The starting design is an 88-residue minibinder that rests two helices against an archaeal DUF1805 domain-containing protein. Every structure and every effect on binding described here is computed, not measured.

Target sequence: MKTQTISLEKGKVTGYCIDLGKAPLLIIQAKKGYVMCGYLNMNAANKIGDIAGKVTGVKTFDEMLNAGVVEVSENAKLTGLTQGMNVKDFLNVLL

Starting binder: SDPHADMLRELFRLDKEFVQEVAKAGESNEEAEDKFAFVRRLLLEAAFSALEDRKEQGITDNKAFIELAERFLKELDEAIEEARKTRQ

Co-folded model of the target and the binder:
């Protein structure tokens, strides 16, 4: 498992890269929530009560940061986060 | 073979290695605790994701998988506690 500190305009977040033998699992973790690639199931995130966004078609943290969020968890919706937000904007809310 | 169990076992192995790396790192206790919380949540999410996949595949016998997941979560909690002691 590898980590990377990522500086956003309003603070720092942590990127996690987990090599499970197929495509890497990429997650960018902020204090209040995270964005994940399409590896983990959004129903699982909802069962745990996470504030989460999902992106697809990305292989690097830079690609994730420039992507739009394609799914949001129920608790993300309750905080005002929406599908279609840029990942940087999504994560800046969750600092 | 059970591919869900194989994936969870590999993730658990990586989580334990990471916890041991954090135990030795010079980062702040707050940064370390954030990483401990992350790996615990990741393992729990992976277990729930596997159960959702198993349900979609029509698998109804999950007792052994749940016992494995519960064992890994307990062992991860023990590894995190040992890491906290090492950092003190």
């Amino acid at each position: 498992m590898k980590t990377q500190t990522i500086s956003l305009e309003k603070g720092k977040v942590t990127g996690y890269c987990i090599d499970l033998g197929k495509a890497p699992l990429l997650i960018i973790q902020a204090k209040k929530g995270y964005v994940m690639c399409g590896y983990l199931n959004m129903n699982a995130a909802n069962k745990i009560g996470d504030i989460a966004g999902k992106v697809t078609g990305v292989k690097t943290f830079d690609e994730m940061l420039n992507a739009g969020v394609v799914e949001v968890s129920e608790n993300a919706k309750l905080t005002g986060l929406t599908q279609g937000m840029n990942v940087k904007d999504f994560l800046n809310v969750l600092l | 073979s059970d591919p869900h169990a194989d994936m969870l076992r590999e993730l658990f192995r990586l989580d334990k290695e990471f916890v041991q790396e954090v135990a030795k790192a010079g980062e702040s206790n707050e940064e370390a605790e954030d990483k401990f919380a992350f790996v615990r949540r990741l393992l729990l999410e992976a277990a729930f994701s596997a159960l959702e996949d198993r349900k979609e595949q029509g698998i109804t016998d999950n007792k052994a998988f749940i016992e494995l997941a519960e064992r890994f979560l307990k062992e991860l909690d023990e590894a995190i506690e040992e890491a906290r002691k090492t950092r003190q």

On the binder's first helix, Leu11 meets target Leu20, and Phe18 lies against target Met1, Thr3 and Tyr16. The second helix runs from the target's strands, around Ile27, to a target helix bearing Ala44 and Ile48. Each variant makes replacements in the running best binder, initially this starting design.

The first variant combines F38Q and R41I on the second helix. Phe38 rests on target Tyr16, Ile27 and Gln29, while Arg41 forms a salt bridge with target Asp50. The pair is predicted to destabilize the complex greatly, and no reliable pose emerges. Losing a hydrophobic contact, a charge pair or both could be responsible.

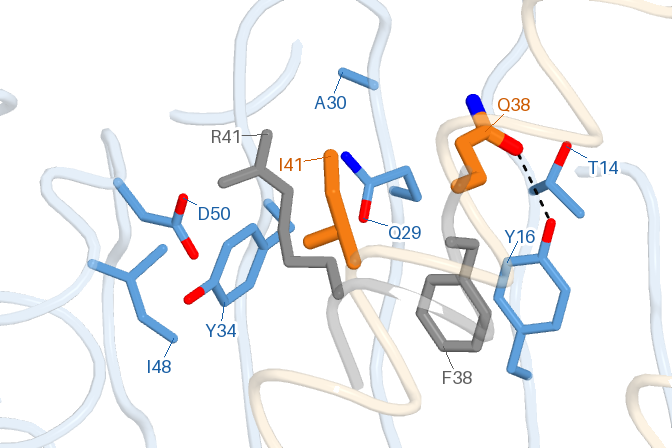
F38Q and R41I near target Tyr16, Gln29 and Asp50, with old side chains in gray, new ones in orange and target residues in blue. Only one of the repeated predictions is pictured each time, with dashes for its possible hydrogen bonds; some don't hold up in repeat predictions, and the text doesn't count them.

Next come L14V and L44A. Leu14 grazes target Met1 and Ile18 through Leu20, and Leu44 leans on target Ile48. Predicted affinity is far lower. Val14 settles against Met1 and Ile18, but Ala44 makes no lasting contact. Uncovering Ile48 is a plausible cost, though either replacement could be at fault.

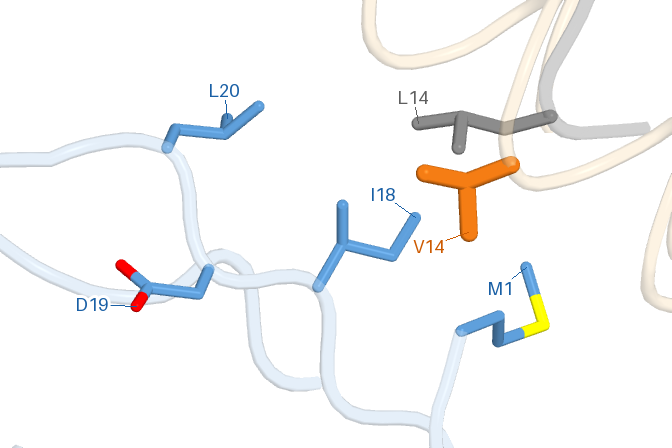
L14V beside target Met1, Ile18, Asp19 and Leu20.

E10V replaces a first-helix glutamate that only brushes target Leu20. Predicted binding is reduced. Valine brushes the same residue, and the contacts do not explain the loss.

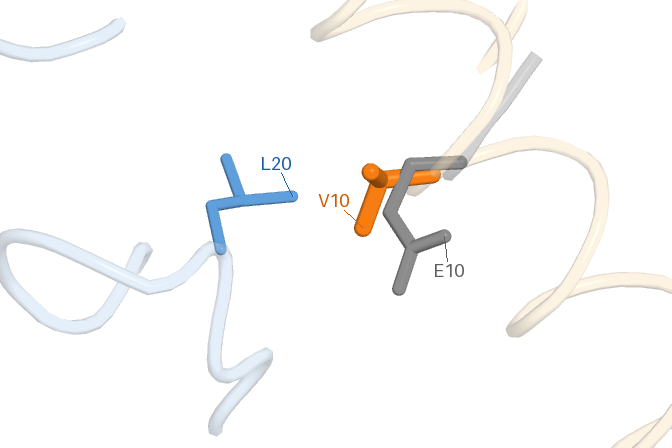
E10V beside target Leu20.

F18V exchanges the ring lying on target Met1, Thr3 and Tyr16 for a small branched side chain. The predicted loss is large, with no dependable pose. Valine probably cannot span the patch that phenylalanine covers.

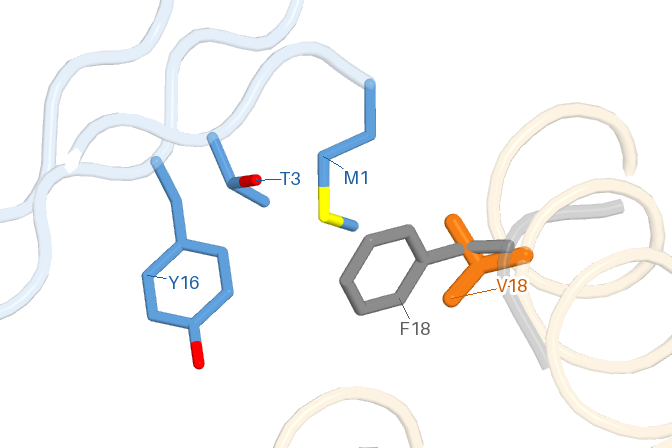
F18V with target Met1, Thr3 and Tyr16.

In the second helix, E45P replaces a glutamate that hydrogen-bonds to target Tyr34, touches Ile48 and sits near the like-charged Asp50. This is predicted to diminish binding sharply, and the binder cannot be placed with confidence. Proline lacks a backbone amide hydrogen and likely disrupts the helix.

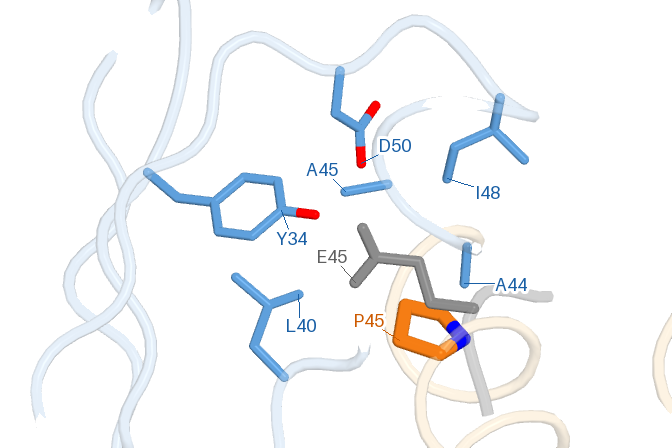
E45P among target Tyr34, Ile48 and Asp50.

K35Y and S49K alter two distant spots on that helix. Lys35 skims target Thr3 and Tyr16, while Ser49 hydrogen-bonds to the backbone of target Asn41. Predicted binding is greatly reduced, again without a trustworthy pose. A long lysine may not fit where serine makes its bond, but the tyrosine could also contribute.

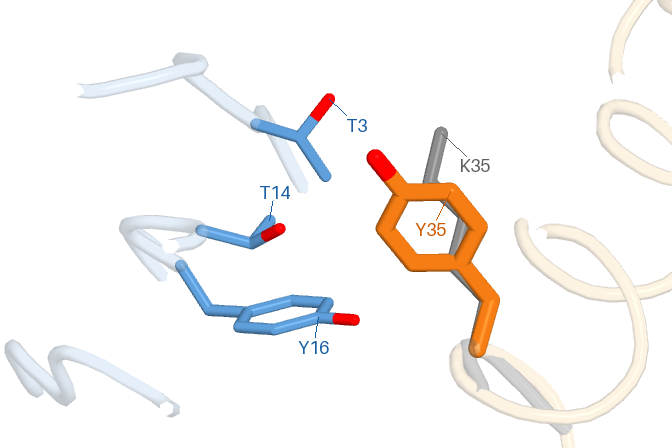
K35Y, laid onto the earlier design's pose, near target Thr3, Thr14 and Tyr16.

F48L puts leucine in place of a ring resting on target Ala44 and Ile48. Predicted affinity is higher, making this the running best. Leu48 keeps both contacts, while binder Arg41 gains a hydrogen bond to target Gln29 and binder Glu45 reaches target Leu40. The smaller side chain may let the helix seat more snugly.

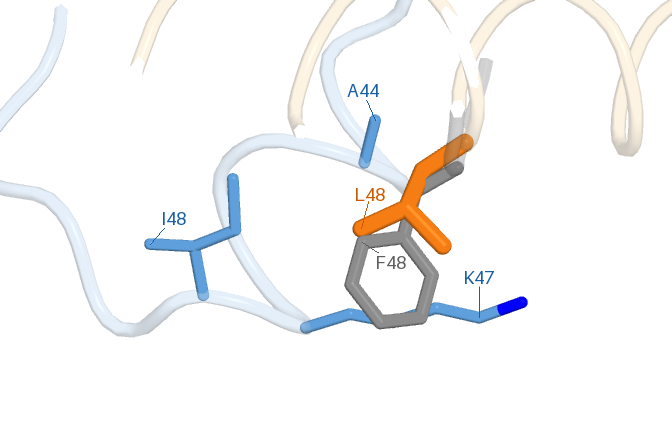
F48L beside target Ala44, Lys47 and Ile48.

With Leu48 carried forward, A46I enlarges a second-helix residue that scarcely reaches target Leu40. Predicted binding is essentially unchanged, so alanine stays. Ile46 meets target Leu25 and Met36, but binder Leu42, Leu44 and Leu48 lose contacts, which may cancel the benefit.

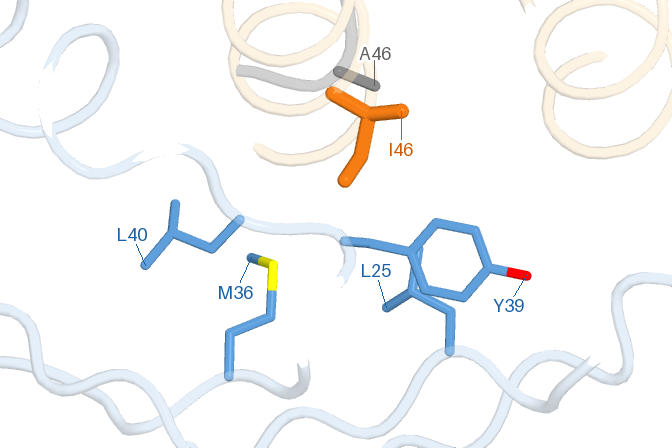
A46I among target Leu25, Met36 and Leu40.

D53Q removes the charge from a second-helix residue with no stable target contact. Predicted affinity holds about level, and Asp53 remains. Glutamine finds no steady partner either, probably explaining the indifference.

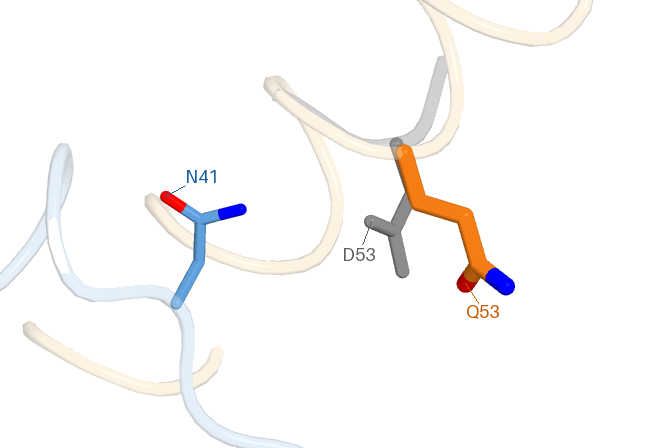
D53Q near target Asn41.

Another variant pairs L11I with E45L. In the running best, Leu11 only grazes target Ile18 and Leu20. Glu45 hydrogen-bonds to target Tyr34 and lies against Leu40 and Ile48, close to Asp50. The pair is predicted to stabilize the complex, and both replacements are kept. Ile11 rests on target Leu20, and Leu45 nestles among target Tyr34, Leu40, Ala44, Ala45 and Ile48. Filling this largely nonpolar site and removing a charge repulsion probably outweighs the lost hydrogen bonding, although Ile11 may share the credit.

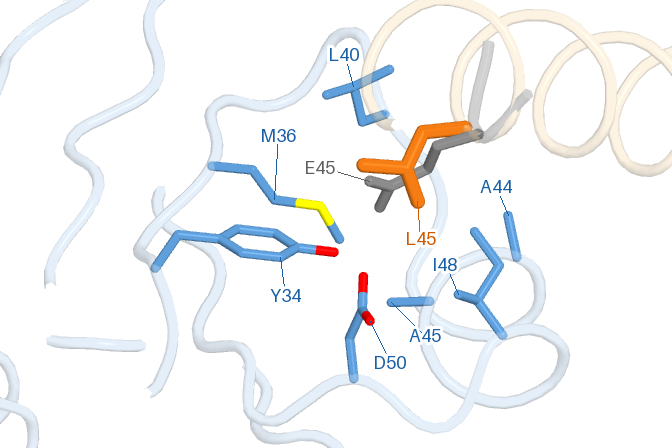
E45L among target Tyr34, Leu40, Ala44, Ala45, Ile48 and Asp50.

D34G and F38M change an aspartate that skims target Tyr16 and a ring that now covers target Met1, Tyr16 and Ile27. There is no clear predicted gain or loss, and neither is retained. Gly34 still skims Tyr16, while Met38 lies across Tyr16, Ile27 and Gln29. A flexible hydrophobic chain can apparently stand in for this ring.

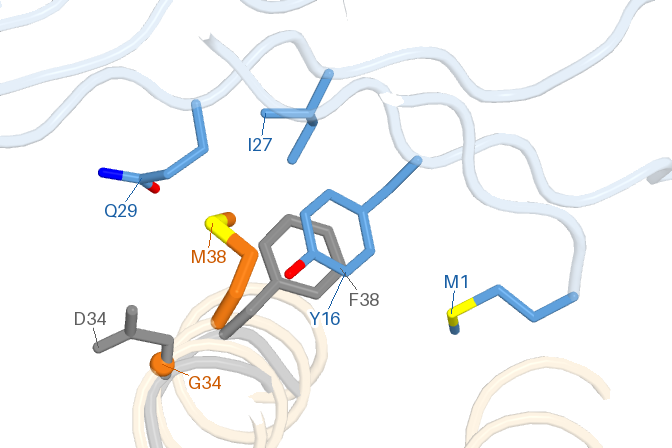
F38M and D34G near target Tyr16, Ile27 and Gln29.

F18I comes with S49M. Phe18 covers target Met1, Thr3 and Tyr16, and Ser49 touches target Leu40 while bonding to the Asn41 backbone. The result is a large predicted loss. The new isoleucine holds only Met1, and Met49 adds target Ala44 but gives up the hydrogen bond. Either change could matter, and both echo the earlier losses involving these positions.

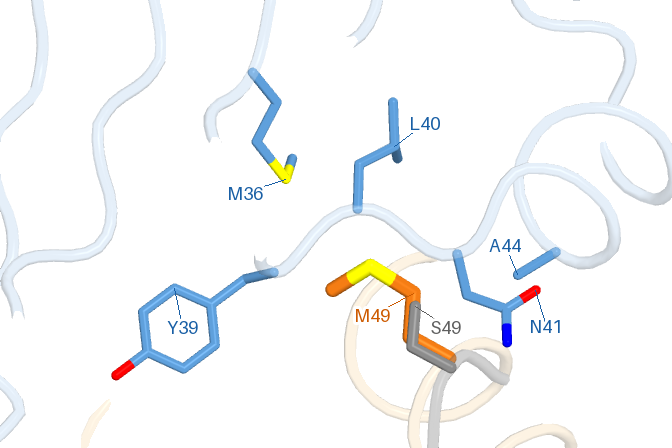
S49M beside target Leu40, Asn41 and Ala44.

L14Q and D15M replace neighbors on the first helix. Leu14 lightly touches target Ile18, Asp19 and Leu20, and Asp15 just reaches target Met1. Together they are predicted to boost binding, and both enter the running best. Gln14 hydrogen-bonds to the backbones of target Met1 and Asp19 and lies against Met1 and Ile18, whereas Met15 makes only glancing contact. Satisfying those backbone groups is the likelier explanation, though glutamine is not tested alone.

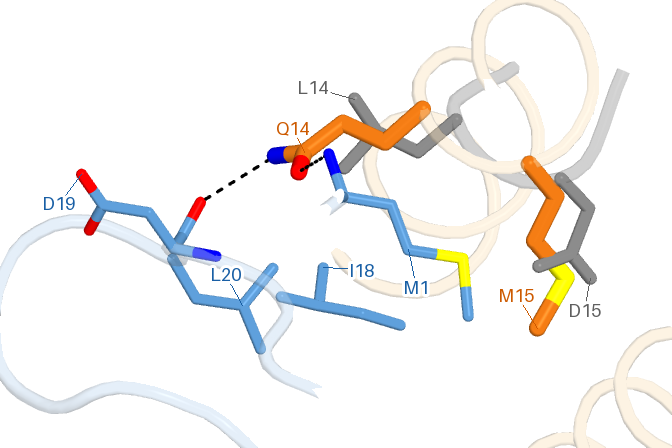
L14Q and D15M with target Met1, Ile18, Asp19 and Leu20.

D34E and A46V enlarge residues that brush target Gln29 and Leu40, respectively. Predicted binding stays about the same, as does the running best. Glu34 grazes target Tyr16, and Val46 grazes target Leu25 and Leu40, presumably too lightly to matter.

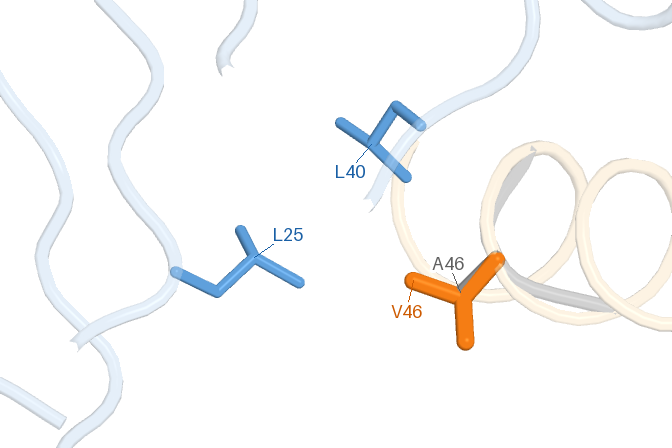
A46V near target Leu25 and Leu40.

E21D shortens a first-helix side chain in faint contact with target Met1. Predicted affinity hardly moves, so Glu21 stays. Aspartate has no persistent contact, suggesting that the original contributes little.

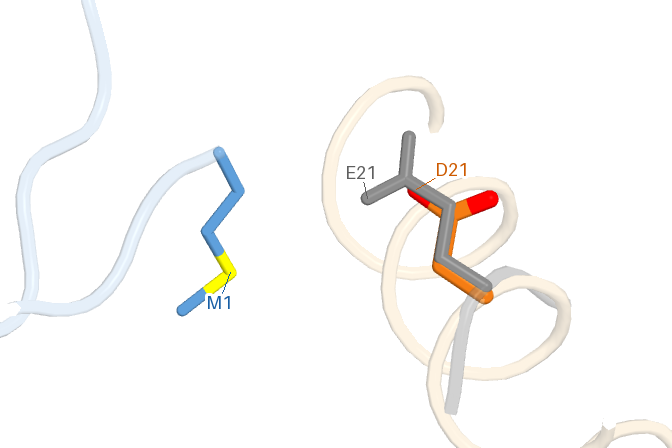
E21D near target Met1.

Q14M and L45F replace the glutamine bonded to target Met1 and Asp19 and the leucine seated among target Tyr34, Leu40 and Ile48. This variant is predicted to destabilize the complex severely. Met14 touches target Ile18 and Asp19 without the hydrogen bonds. Phe45 adds target Met36, but binder Phe18 and Arg41 lose their hold on target Tyr16 and Ile48, respectively. The missing bonds, a ring bulky enough to shift the binder, or both may be the cause.

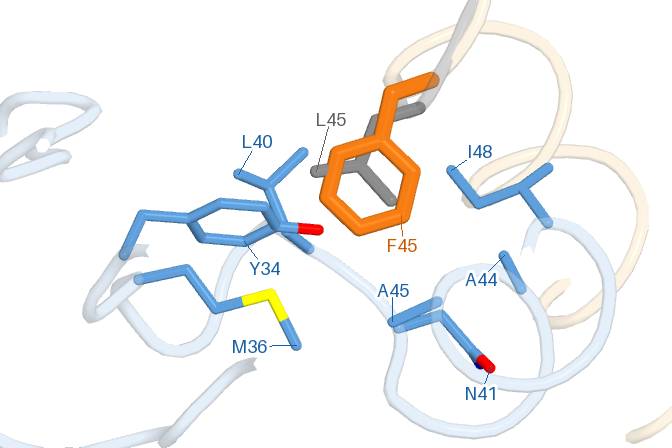
L45F among target Tyr34, Met36, Leu40 and Ile48.

The best design overall carries L11I, L14Q, D15M, E45L and F48L. It has a confidently modelled interface and far higher predicted affinity than the start.

Final binder: SDPHADMLREIFRQMKEFVQEVAKAGESNEEAEDKFAFVRRLLLLAALSALEDRKEQGITDNKAFIELAERFLKELDEAIEEARKTRQ

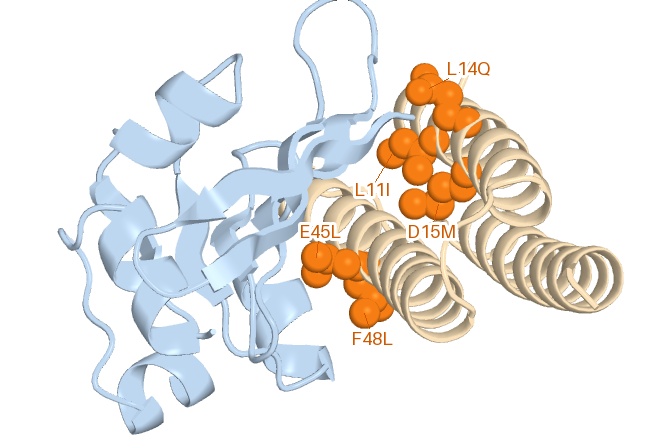
The whole final complex, with the target in pale blue, the binder in pale orange and side chains that differ from the start as orange spheres.

For this target, the predictions favor a hydrophobic face with carefully sized side chains. On the binder, that means a broad ring at 18 over target Met1, Thr3 and Tyr16, and a sizable nonpolar residue at 38 over target Tyr16 and Ile27. Leucines at 44, 45 and 48 suit the surface around target Ala44 and Ile48, while Ile11 covers target Ile18 and Leu20.

They also favor polar groups where the target offers a partner. Binder Gln14 and Ser49 bond to the target's backbone, and binder Arg41 and Glu52 pair with target Asp50 and Lys47. The replacements tried at binder positions 21, 34, 46 and 53 make little predicted difference. The predictions argue against proline at 45 and valine at 10 or 18. Less certainly, because the evidence comes from paired replacements, they also disfavor trimming Leu44, making 38 polar, putting a ring at 45 or giving up the polar bonds at 14, 41 and 49.